The target is a SiaC family regulatory phosphoprotein domain-containing protein from Desulfosporosinus, and the sequence used here may be a single domain of it. Its binding site is a mostly helical surface that mixes nonpolar and charged side chains. The binder is a nanobody.

Target sequence: MERLFIKESKSTPLVDFDSDKGLLVLKGQSYPEDPFAFFKPIIEWVKEYLASNPKTVSLEFTLTYINTSSSKCIMMLLDILEESFDKGLTIDLKWFCNEENEYEQECAQEFQEDYTFPFEIVLV

Starting nanobody: QVQLVESGGGLVQAGDSLRLACAASGISVDRLFTGWFRQAPGKEREYIARILAFEGATYYADSVKGRYTISRDNAKNTAYLQMNSLKPEDTANYYCAAVLFTFEGTTESDYDYWGQGTQVTVSS

The two are predicted to dock like this:
């Protein structure tokens, strides 16, 4: 399916979802005024991609700030991925955090606690 | 795996109240977009109510607005449909439905998981 690319802005992350590589990248900050409008095409893309029954999916998140509404949308996204993992999909997520930023690390840890698929917090 | 089991149906008289329950398993009910549908004999399945994931905003079809209330109880992992002032035309098989994400929620195709249904019969 076509690559989903959304350029980063001050309030929204870069989105680079590449089905040919099986690599889904989110990078930056997320506090859009309309989080459902921003995340709608992202969640729809992932649902369609997973319906194509890929063998492996890798995710790389570098999210320096996420407001509450964006966190809910990311939880929706990760819940969908967890469902596919339960059905046998090979998934790994690397969540990159600044080693000097405890808030980023605590945020990633809160997400990590909710999921059973391989989920690594990588300090950089 | 998300599974849904309805209960609480039965035979009641016009003007009575009845509460249907939809017990969810495999995920916390507050993470689900949950809807109720009904199907009268010889009719197509009709959307009647839904409750959104997380914040729990509720919406109703015009045919039941003011008489029905959808809710959920996170401790019991169960969604409910309270039906008041029942009329014979409310006689139907009632279905609970759920999905991890939808922008709409008013059509059958919006939902991935379905219960088996529970019959409500309203006598005059």
């Amino acid at each position: 399916m076509e690559r989903l690319f959304i350029k980063e802005s001050k309030s929204t992350p870069l989105v680079d979802f590449d089905s040919d590589k099986g690599l889904l990248v989110l990078k930056g900050q997320s506090y859009p005024e309309d989080p459902f409008a921003f995340f709608k095409p992202i969640i729809e893309w992932v649902k369609e991609y997973l319906a194509s029954n890929p063998k492996t999916v890798s995710l790389e998140f570098t999210l320096t700030y996420i407001n509450t509404s964006s966190s809910k949308c990311i939880m929706m996204l990760l819940d969908i991925l967890e469902e596919s993992f339960d059905k046998g999909l090979t998934i790994d997520l690397k969540w990159f955090c600044n080693e000097e930023n405890e808030y980023e690390q605590e945020c990633a840890q809160e997400f990590q606690e909710d999921y059973t698929f391989p989920f690594e917090i990588v300090l950089v | 795996q998300v599974q849904l089991v309805e209960s609480g149906g039965g035979l009641v008289q016009a003007g009575d109240s009845l509460r249907l329950a939809c017990a969810a398993s495999g995920i916390s009910v507050d993470r689900l977009f949950t809807g109720w549908f009904r199907q009268a004999p010889g009719k197509e399945r009709e959307y009647i109510a839904r409750i959104l994931a997380f914040e729990g905003a509720t919406y109703y079809a015009d045919s039941v607005k003011g008489r029905y209330t959808i809710s959920r109880d996170n401790a019991k992992n169960t969604a409910y449909l309270q039906m008041n002032s029942l009329k014979p035309e409310d006689t139907a098989n009632y279905y609970c439905a759920a999905v991890l994400f939808t922008f709409e929620g008013t059509t059958e195709s919006d939902y991935d998981y379905w219960g088996q249904g529970t019959q409500v019969t309203v006598s005059s």

Every structure and outcome here comes from computer prediction, with no laboratory measurement behind it. Residues are numbered sequentially along each chain, not by an antibody scheme. Each mutant is built from and compared with the reference, meaning the best design so far.

## Mutant 1: Phe54Tyr + Phe101Val

The binder's Phe54, in CDR2, rests against target Lys72, Met75 and Met76. Its Phe101, in CDR3, touches target Phe36, Ile43 and Met76 and makes a backbone hydrogen bond to Lys47. What does Phe54Tyr + Phe101Val do?

The ranking is about level, and the starting design remains the reference. Tyr54 keeps its neighbours and adds a hydrogen bond to target Asp79, while Val101 retains only Ile43 and Met76. A gain may offset a loss, or both replacements may matter little.

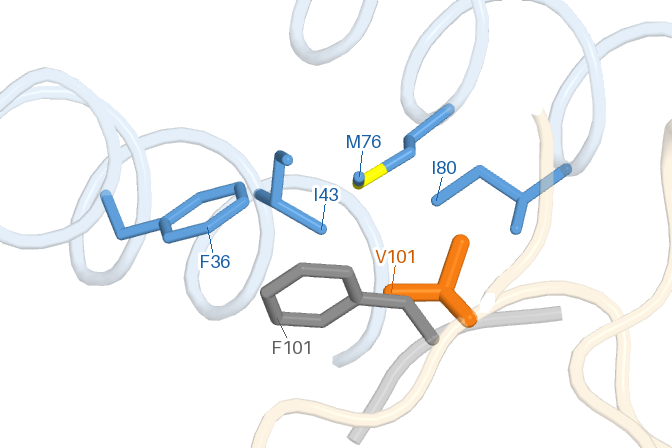
Phe101Val, with the old side chain in gray, the new one in orange, and target Phe36, Ile43, Met76 and Ile80 in blue. Only one of the repeated predictions is pictured each time, with dashes for its possible hydrogen bonds; the discussion ignores those that don't recur across predictions.

## Mutant 2: Arg31Met

Arg31 in CDR1 forms salt bridges with target Asp79 and Asp114 and a hydrogen bond to Tyr115. How does Arg31Met fare?

It is predicted to bind more weakly and is dropped. The complex cannot be modelled reliably, so its contacts are unknown. Methionine is long but uncharged, and probably cannot stand in for arginine beside the aspartates.

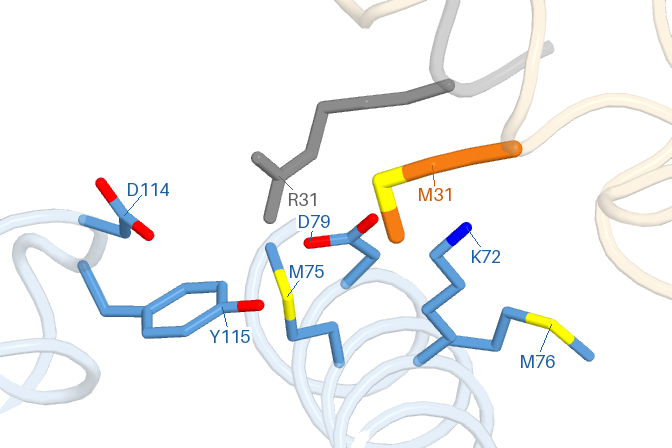
Arg31Met beside target Lys72, Met75, Met76, Asp79, Asp114 and Tyr115.

## Mutant 3: Thr34Val + Phe101Trp

Thr34 in CDR1 has no consistent target contact, while Phe101 meets target Phe36, Ile43 and Met76, with a backbone hydrogen bond to Lys47. What follows from Thr34Val + Phe101Trp?

The modelled interaction gets much stronger, and both replacements enter the reference. Trp101 lies against target Phe36, Lys40, Ile43, Lys47 and Met76, without the hydrogen bond. Its larger ring plausibly covers more of the nonpolar patch and the lysines' carbon chains. Val34 still has no regular partner on the target, but it could shape the binder from within, so the credit cannot be divided.

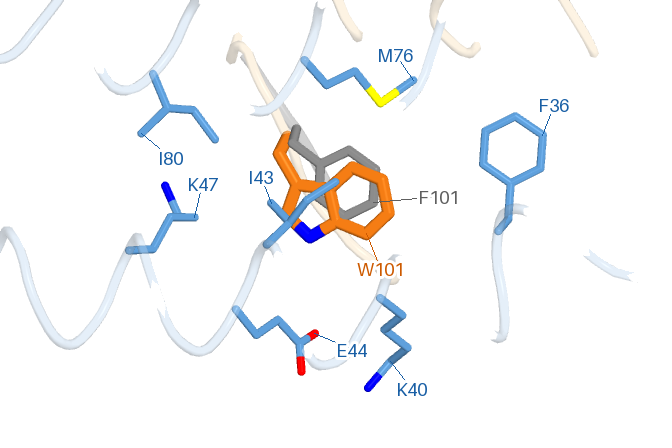
Phe101Trp among target Phe36, Lys40, Ile43, Glu44, Lys47, Met76 and Ile80.

## Mutant 4: Ala53Tyr

Ala53 in CDR2 just grazes target Met76. What is the effect of Ala53Tyr?

This mutant ranks far lower, so alanine stays. No dependable binding geometry emerges. A bulky ring may be hard to accommodate where only a methyl group sat.

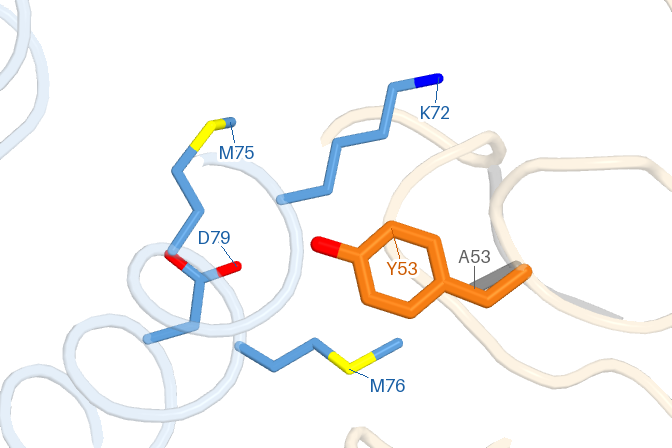
Ala53Tyr near target Lys72, Met75, Met76 and Asp79.

## Mutant 5: Phe103Asp

In the reference, Phe103 of CDR3 leans on target Lys40. How does Phe103Asp compare?

It is predicted to bind more tightly and becomes the reference. Asp103 still touches Lys40 and now forms a salt bridge with it, although the like charge of target Glu44 is close. The charge pairing may help, or the position may simply suit a side chain smaller than phenylalanine.

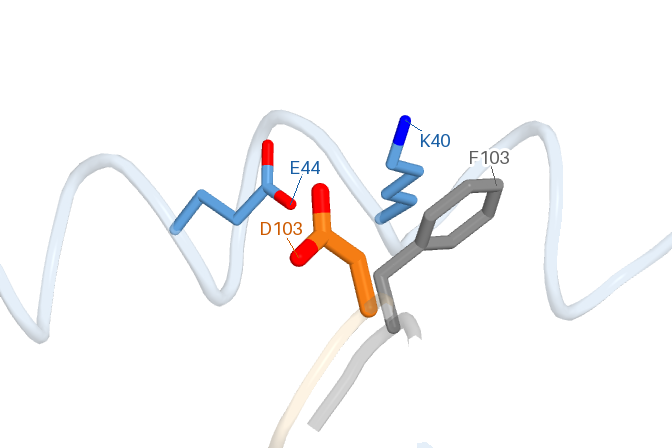
Phe103Asp with target Lys40 and Glu44.

## Mutant 6: Phe33Val + Leu100Phe

Phe33 in CDR1 contacts target Met76, and Leu100 in CDR3 sits against target Asp79, Ile80 and Glu83. Where does Phe33Val + Leu100Phe rank?

It ranks far below the reference, and neither replacement is kept. Val33 loses Met76, while Phe100 keeps leucine's neighbours. The binder's Trp101 picks up target Phe36, a contact absent from the current reference, and a backbone hydrogen bond to Lys47. Uncovering Met76 is a plausible cost, though the rigid ring at 100 could also fit poorly.

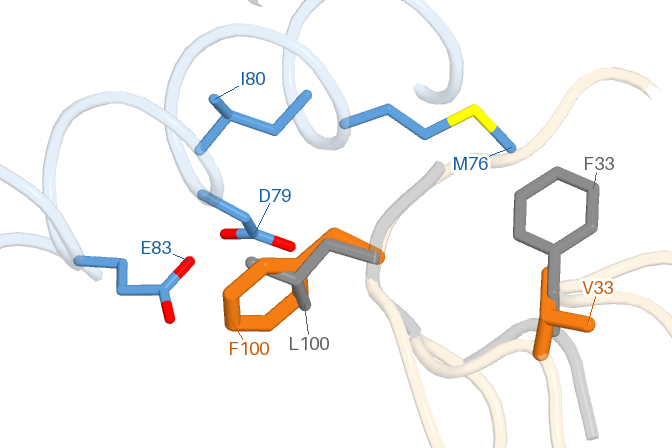
Phe33Val + Leu100Phe against target Met76, Asp79, Ile80 and Glu83.

## Mutant 7: Arg31Trp + Asp103Asn

The binder's Arg31 now touches target Met75 as well as bonding to Asp79, Asp114 and Tyr115, and its Asp103 pairs with target Lys40. What happens with Arg31Trp + Asp103Asn?

The predicted effect is strongly negative, and the reference stands. The binder has no trustworthy placement. Both replacements remove charges used in salt bridges. The Arg31Met result suggests that losing arginine contributes, but the share of Asn103 is unknown.

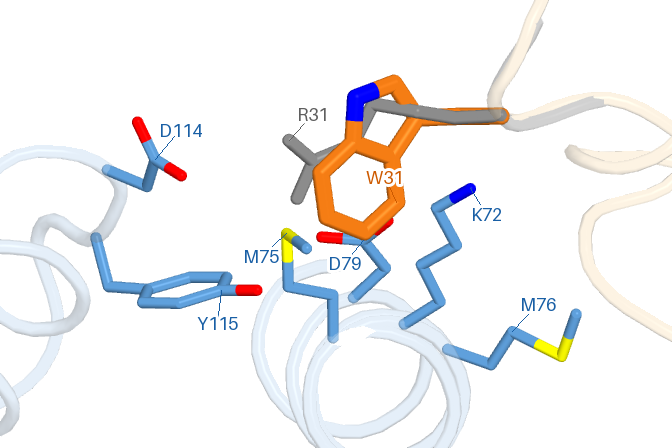
Arg31Trp, laid onto the earlier design's pose, with target Lys72, Met75, Met76, Asp79, Asp114 and Tyr115.

## Mutant 8: Phe54Lys + Leu100Asn

The binder's Phe54 covers target Lys72, Met75 and Met76, and its Leu100 meets target Asp79, Ile80 and Glu83. How does the interface respond to Phe54Lys + Leu100Asn?

The modelled interaction gets much weaker, and the pair is discarded. With the geometry uncertain, only chemistry offers a reason: both positions lose hydrophobic side chains, and the new lysine may be repelled by target Lys72.

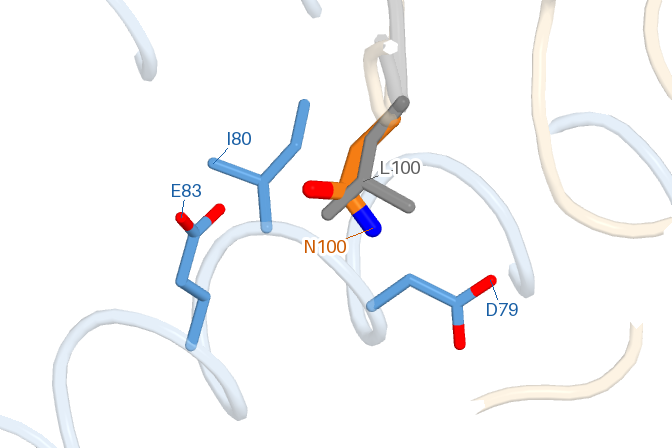
Leu100Asn beside target Asp79, Ile80 and Glu83.

## Mutant 9: Asp103Pro + Glu104Asp

In CDR3, Asp103 bridges to target Lys40 near Glu44, and Glu104 makes no lasting target contact. What does Asp103Pro + Glu104Asp bring?

Predicted binding is essentially unchanged, so the reference is retained. Pro103 only brushes Lys40 and Glu44, and Asp104 finds no regular partner. The salt bridge therefore looks dispensable. Relief of the repulsion from Glu44, or a stiffer loop, may make up for it.

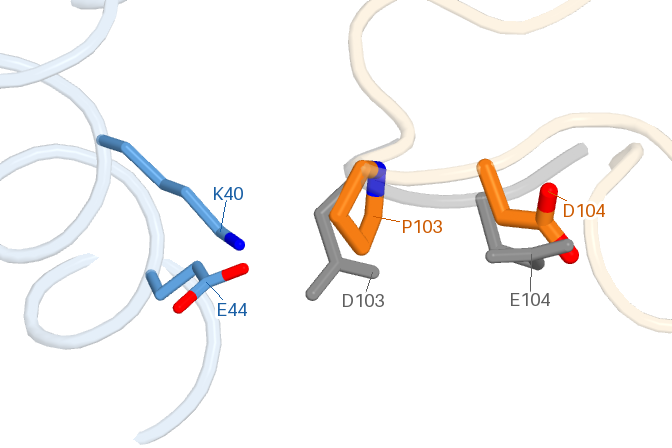
Asp103Pro + Glu104Asp near target Lys40 and Glu44.

## Mutant 10: Phe54Tyr + Glu55Ile

In CDR2, Phe54 lies on target Lys72, Met75 and Met76, while Glu55 has no persistent target contact. What comes of Phe54Tyr + Glu55Ile?

The mutant is predicted to bind much more weakly and is set aside. Tyr54 holds the same neighbours and Ile55 reaches target Phe36, so the contacts do not explain the drop. Tyr54 appeared in mutant 1 without a net cost, which points tentatively to position 55.

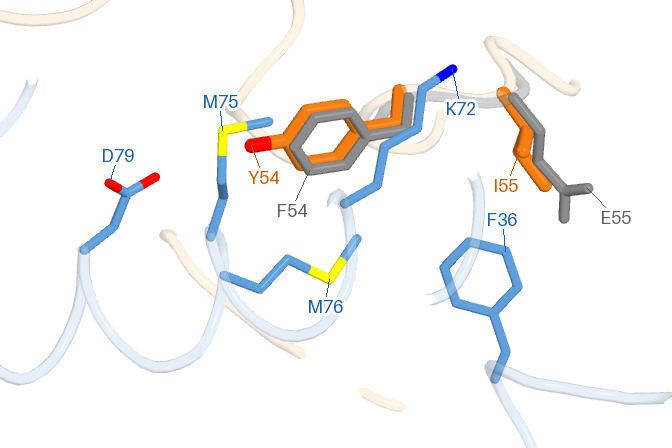
Phe54Tyr + Glu55Ile with target Phe36, Lys72, Met75, Met76 and Asp79.

## Mutant 11: Leu100Ala

The binder's Leu100 nestles against target Asp79, Ile80 and Glu83. What does Leu100Ala do?

It has a large negative predicted effect, and leucine is kept. The binder cannot be positioned with confidence. Alanine is probably too short to cover Ile80 and the carbon atoms of the flanking acidic side chains.

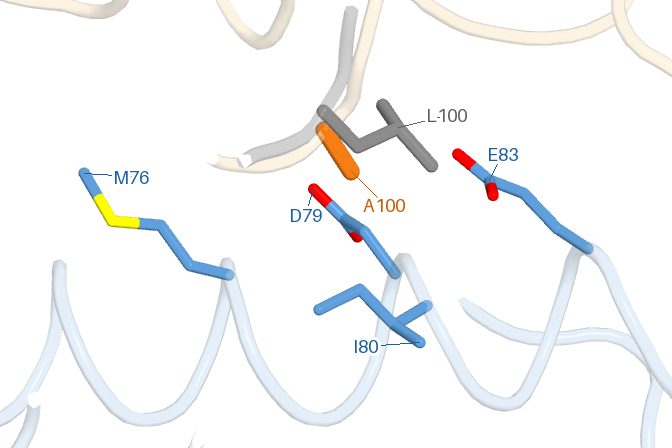
Leu100Ala facing target Met76, Asp79, Ile80 and Glu83.

## Mutant 12: Phe54Trp + Leu100Thr

Target Lys72, Met75 and Met76 support the binder's Phe54, and target Asp79, Ile80 and Glu83 support its Leu100. How does Phe54Trp + Leu100Thr turn out?

It ranks much lower and is not carried forward. Trp54 touches the same residues as phenylalanine. Thr100 contacts and hydrogen-bonds to Glu83 but loses Asp79 and Ile80. That bond seems a poor trade for nonpolar packing, although a cost from tryptophan cannot be excluded.

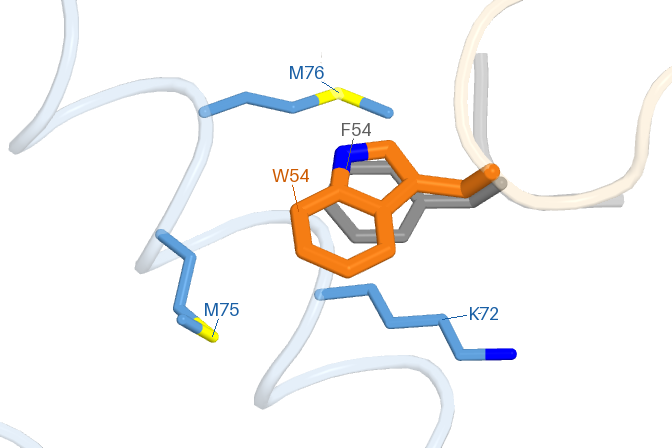
Phe54Trp against target Lys72, Met75 and Met76.

## Mutant 13: Ala53Tyr + Leu100His

The binder's Ala53 lightly touches target Met76, and its Leu100 spans target Asp79, Ile80 and Glu83. What is expected of Ala53Tyr + Leu100His?

Modelled binding is far weaker, leaving the reference in place. Tyr53 presses on Met76, and His100 keeps Ile80 and hydrogen-bonds to Glu83 but loses Asp79. Elsewhere, Trp101 gains target Phe36 and Phe54 loses target Met75, suggesting a shifted fit. Ala53Tyr was already costly alone, so histidine's part is unclear.

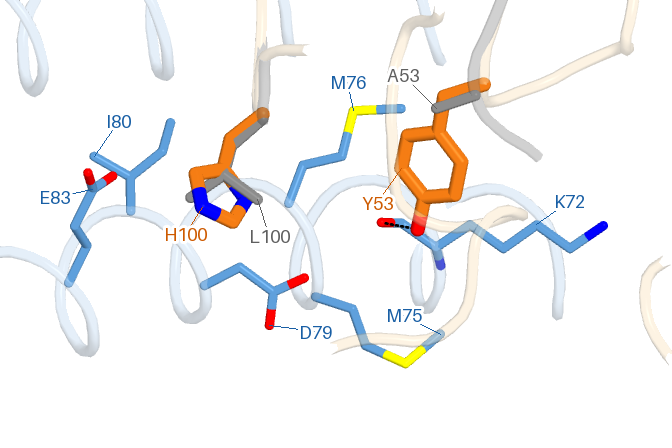
Ala53Tyr + Leu100His among target Lys72, Met75, Met76, Asp79, Ile80 and Glu83.

## Mutant 14: Glu55Pro

Glu55 in CDR2 has no regular partner on the target. How does Glu55Pro rank?

It falls far below the reference and is rejected. Pro55 has no regular partner either, but the binder's Phe54 leaves target Met75 and picks up Pro35, Phe36 and Cys73. Its Asp103 loses both packing and the salt bridge with target Lys40. Proline restricts the backbone, so it may reshape CDR2 and alter how the whole binder sits.

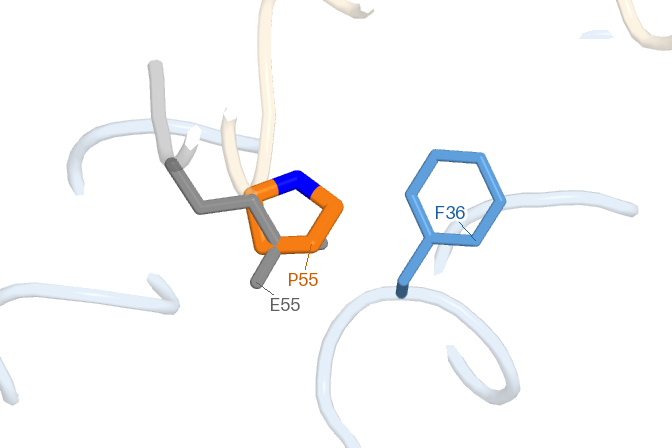
Glu55Pro with target Phe36.

## Mutant 15: Phe54Gln + Glu55Met

The binder's Phe54 contacts target Lys72, Met75 and Met76, and its neighbour Glu55 has no sustained contact. What results from Phe54Gln + Glu55Met?

Much weaker binding is predicted, so both original residues remain. No reliable arrangement of the complex is found. Glutamine probably covers the target methionines less well than an aromatic ring, and losing Glu55 may add to the cost.

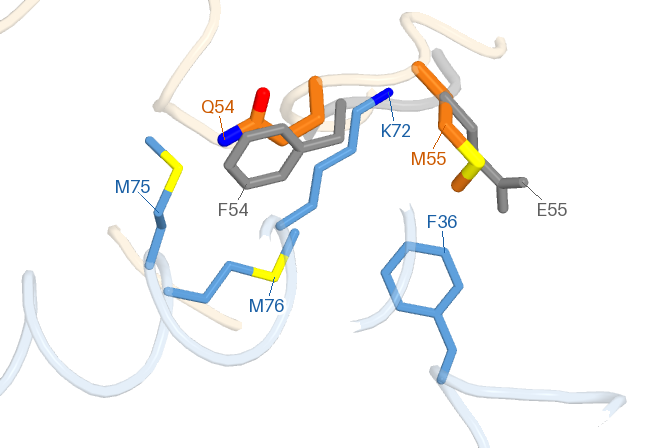
Phe54Gln + Glu55Met near target Phe36, Lys72, Met75 and Met76.

## Mutant 16: Phe54Tyr + Leu100Tyr

Phe54 in CDR2 meets target Lys72, Met75 and Met76, and Leu100 in CDR3 meets target Asp79, Ile80 and Glu83. How does Phe54Tyr + Leu100Tyr compare?

The predicted effect is large and negative, and the reference holds. Both tyrosines keep the old neighbours, and the binder's Asp112 is no longer near the like charge of target Glu83, so the contacts offer no explanation. Together with mutants 6 and 13, this hints that rings suit position 100 poorly, though none is tested alone.

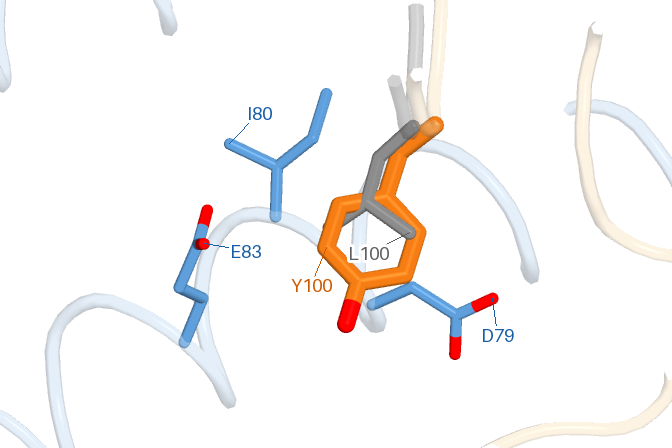
Leu100Tyr beside target Asp79, Ile80 and Glu83.

## The resulting design

The best design is mutant 5, which carries Thr34Val + Phe101Trp + Phe103Asp. It ranks far higher than the starting nanobody, and its interface is predicted with moderate confidence.

Final sequence: QVQLVESGGGLVQAGDSLRLACAASGISVDRLFVGWFRQAPGKEREYIARILAFEGATYYADSVKGRYTISRDNAKNTAYLQMNSLKPEDTANYYCAAVLWTDEGTTESDYDYWGQGTQVTVSS

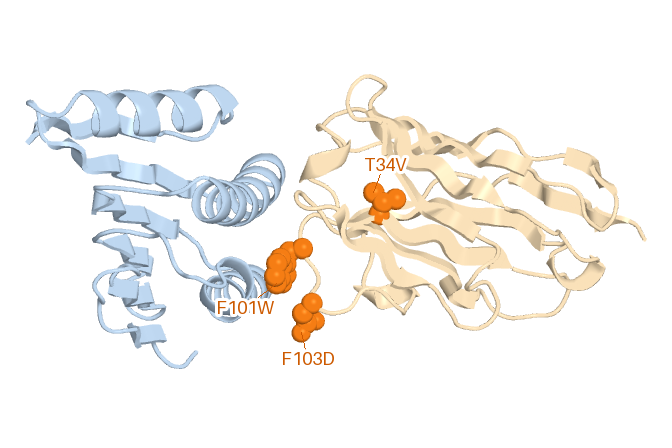
The whole final complex, with the target in pale blue, the binder in pale orange, and the side chains from Thr34Val + Phe101Trp + Phe103Asp as orange spheres.

The predictions favor a binder that covers the target's nonpolar patch and complements the charges around it. Tryptophan at binder position 101, introduced together with Val34, lies over target Ile43 and Met76 and reaches Lys40, Glu44 and Lys47. Leucine at 100 covers target Ile80, and every mutant with a smaller, polar or aromatic residue there ranks far lower, though only alanine is tested alone. Phenylalanines at 33 and 54 cover target Met76, and tyrosine may be tolerated at 54.

Among the polar positions, the predictions favor arginine at 31, facing target Asp79 and Asp114. At 103, aspartate is preferred to phenylalanine beside target Lys40, and proline does about as well when paired with Asp104. The binder's Tyr113 hydrogen-bonds to target Glu83 but is never varied.

The changes to avoid, by these predictions, are removing the charge at 31, putting a bulky ring at 53, trading the ring at 54 for a polar chain, and replacing Leu100. Glu55 is also best left alone, since every mutant that alters it ranks far lower even though it has no consistent contact with the target.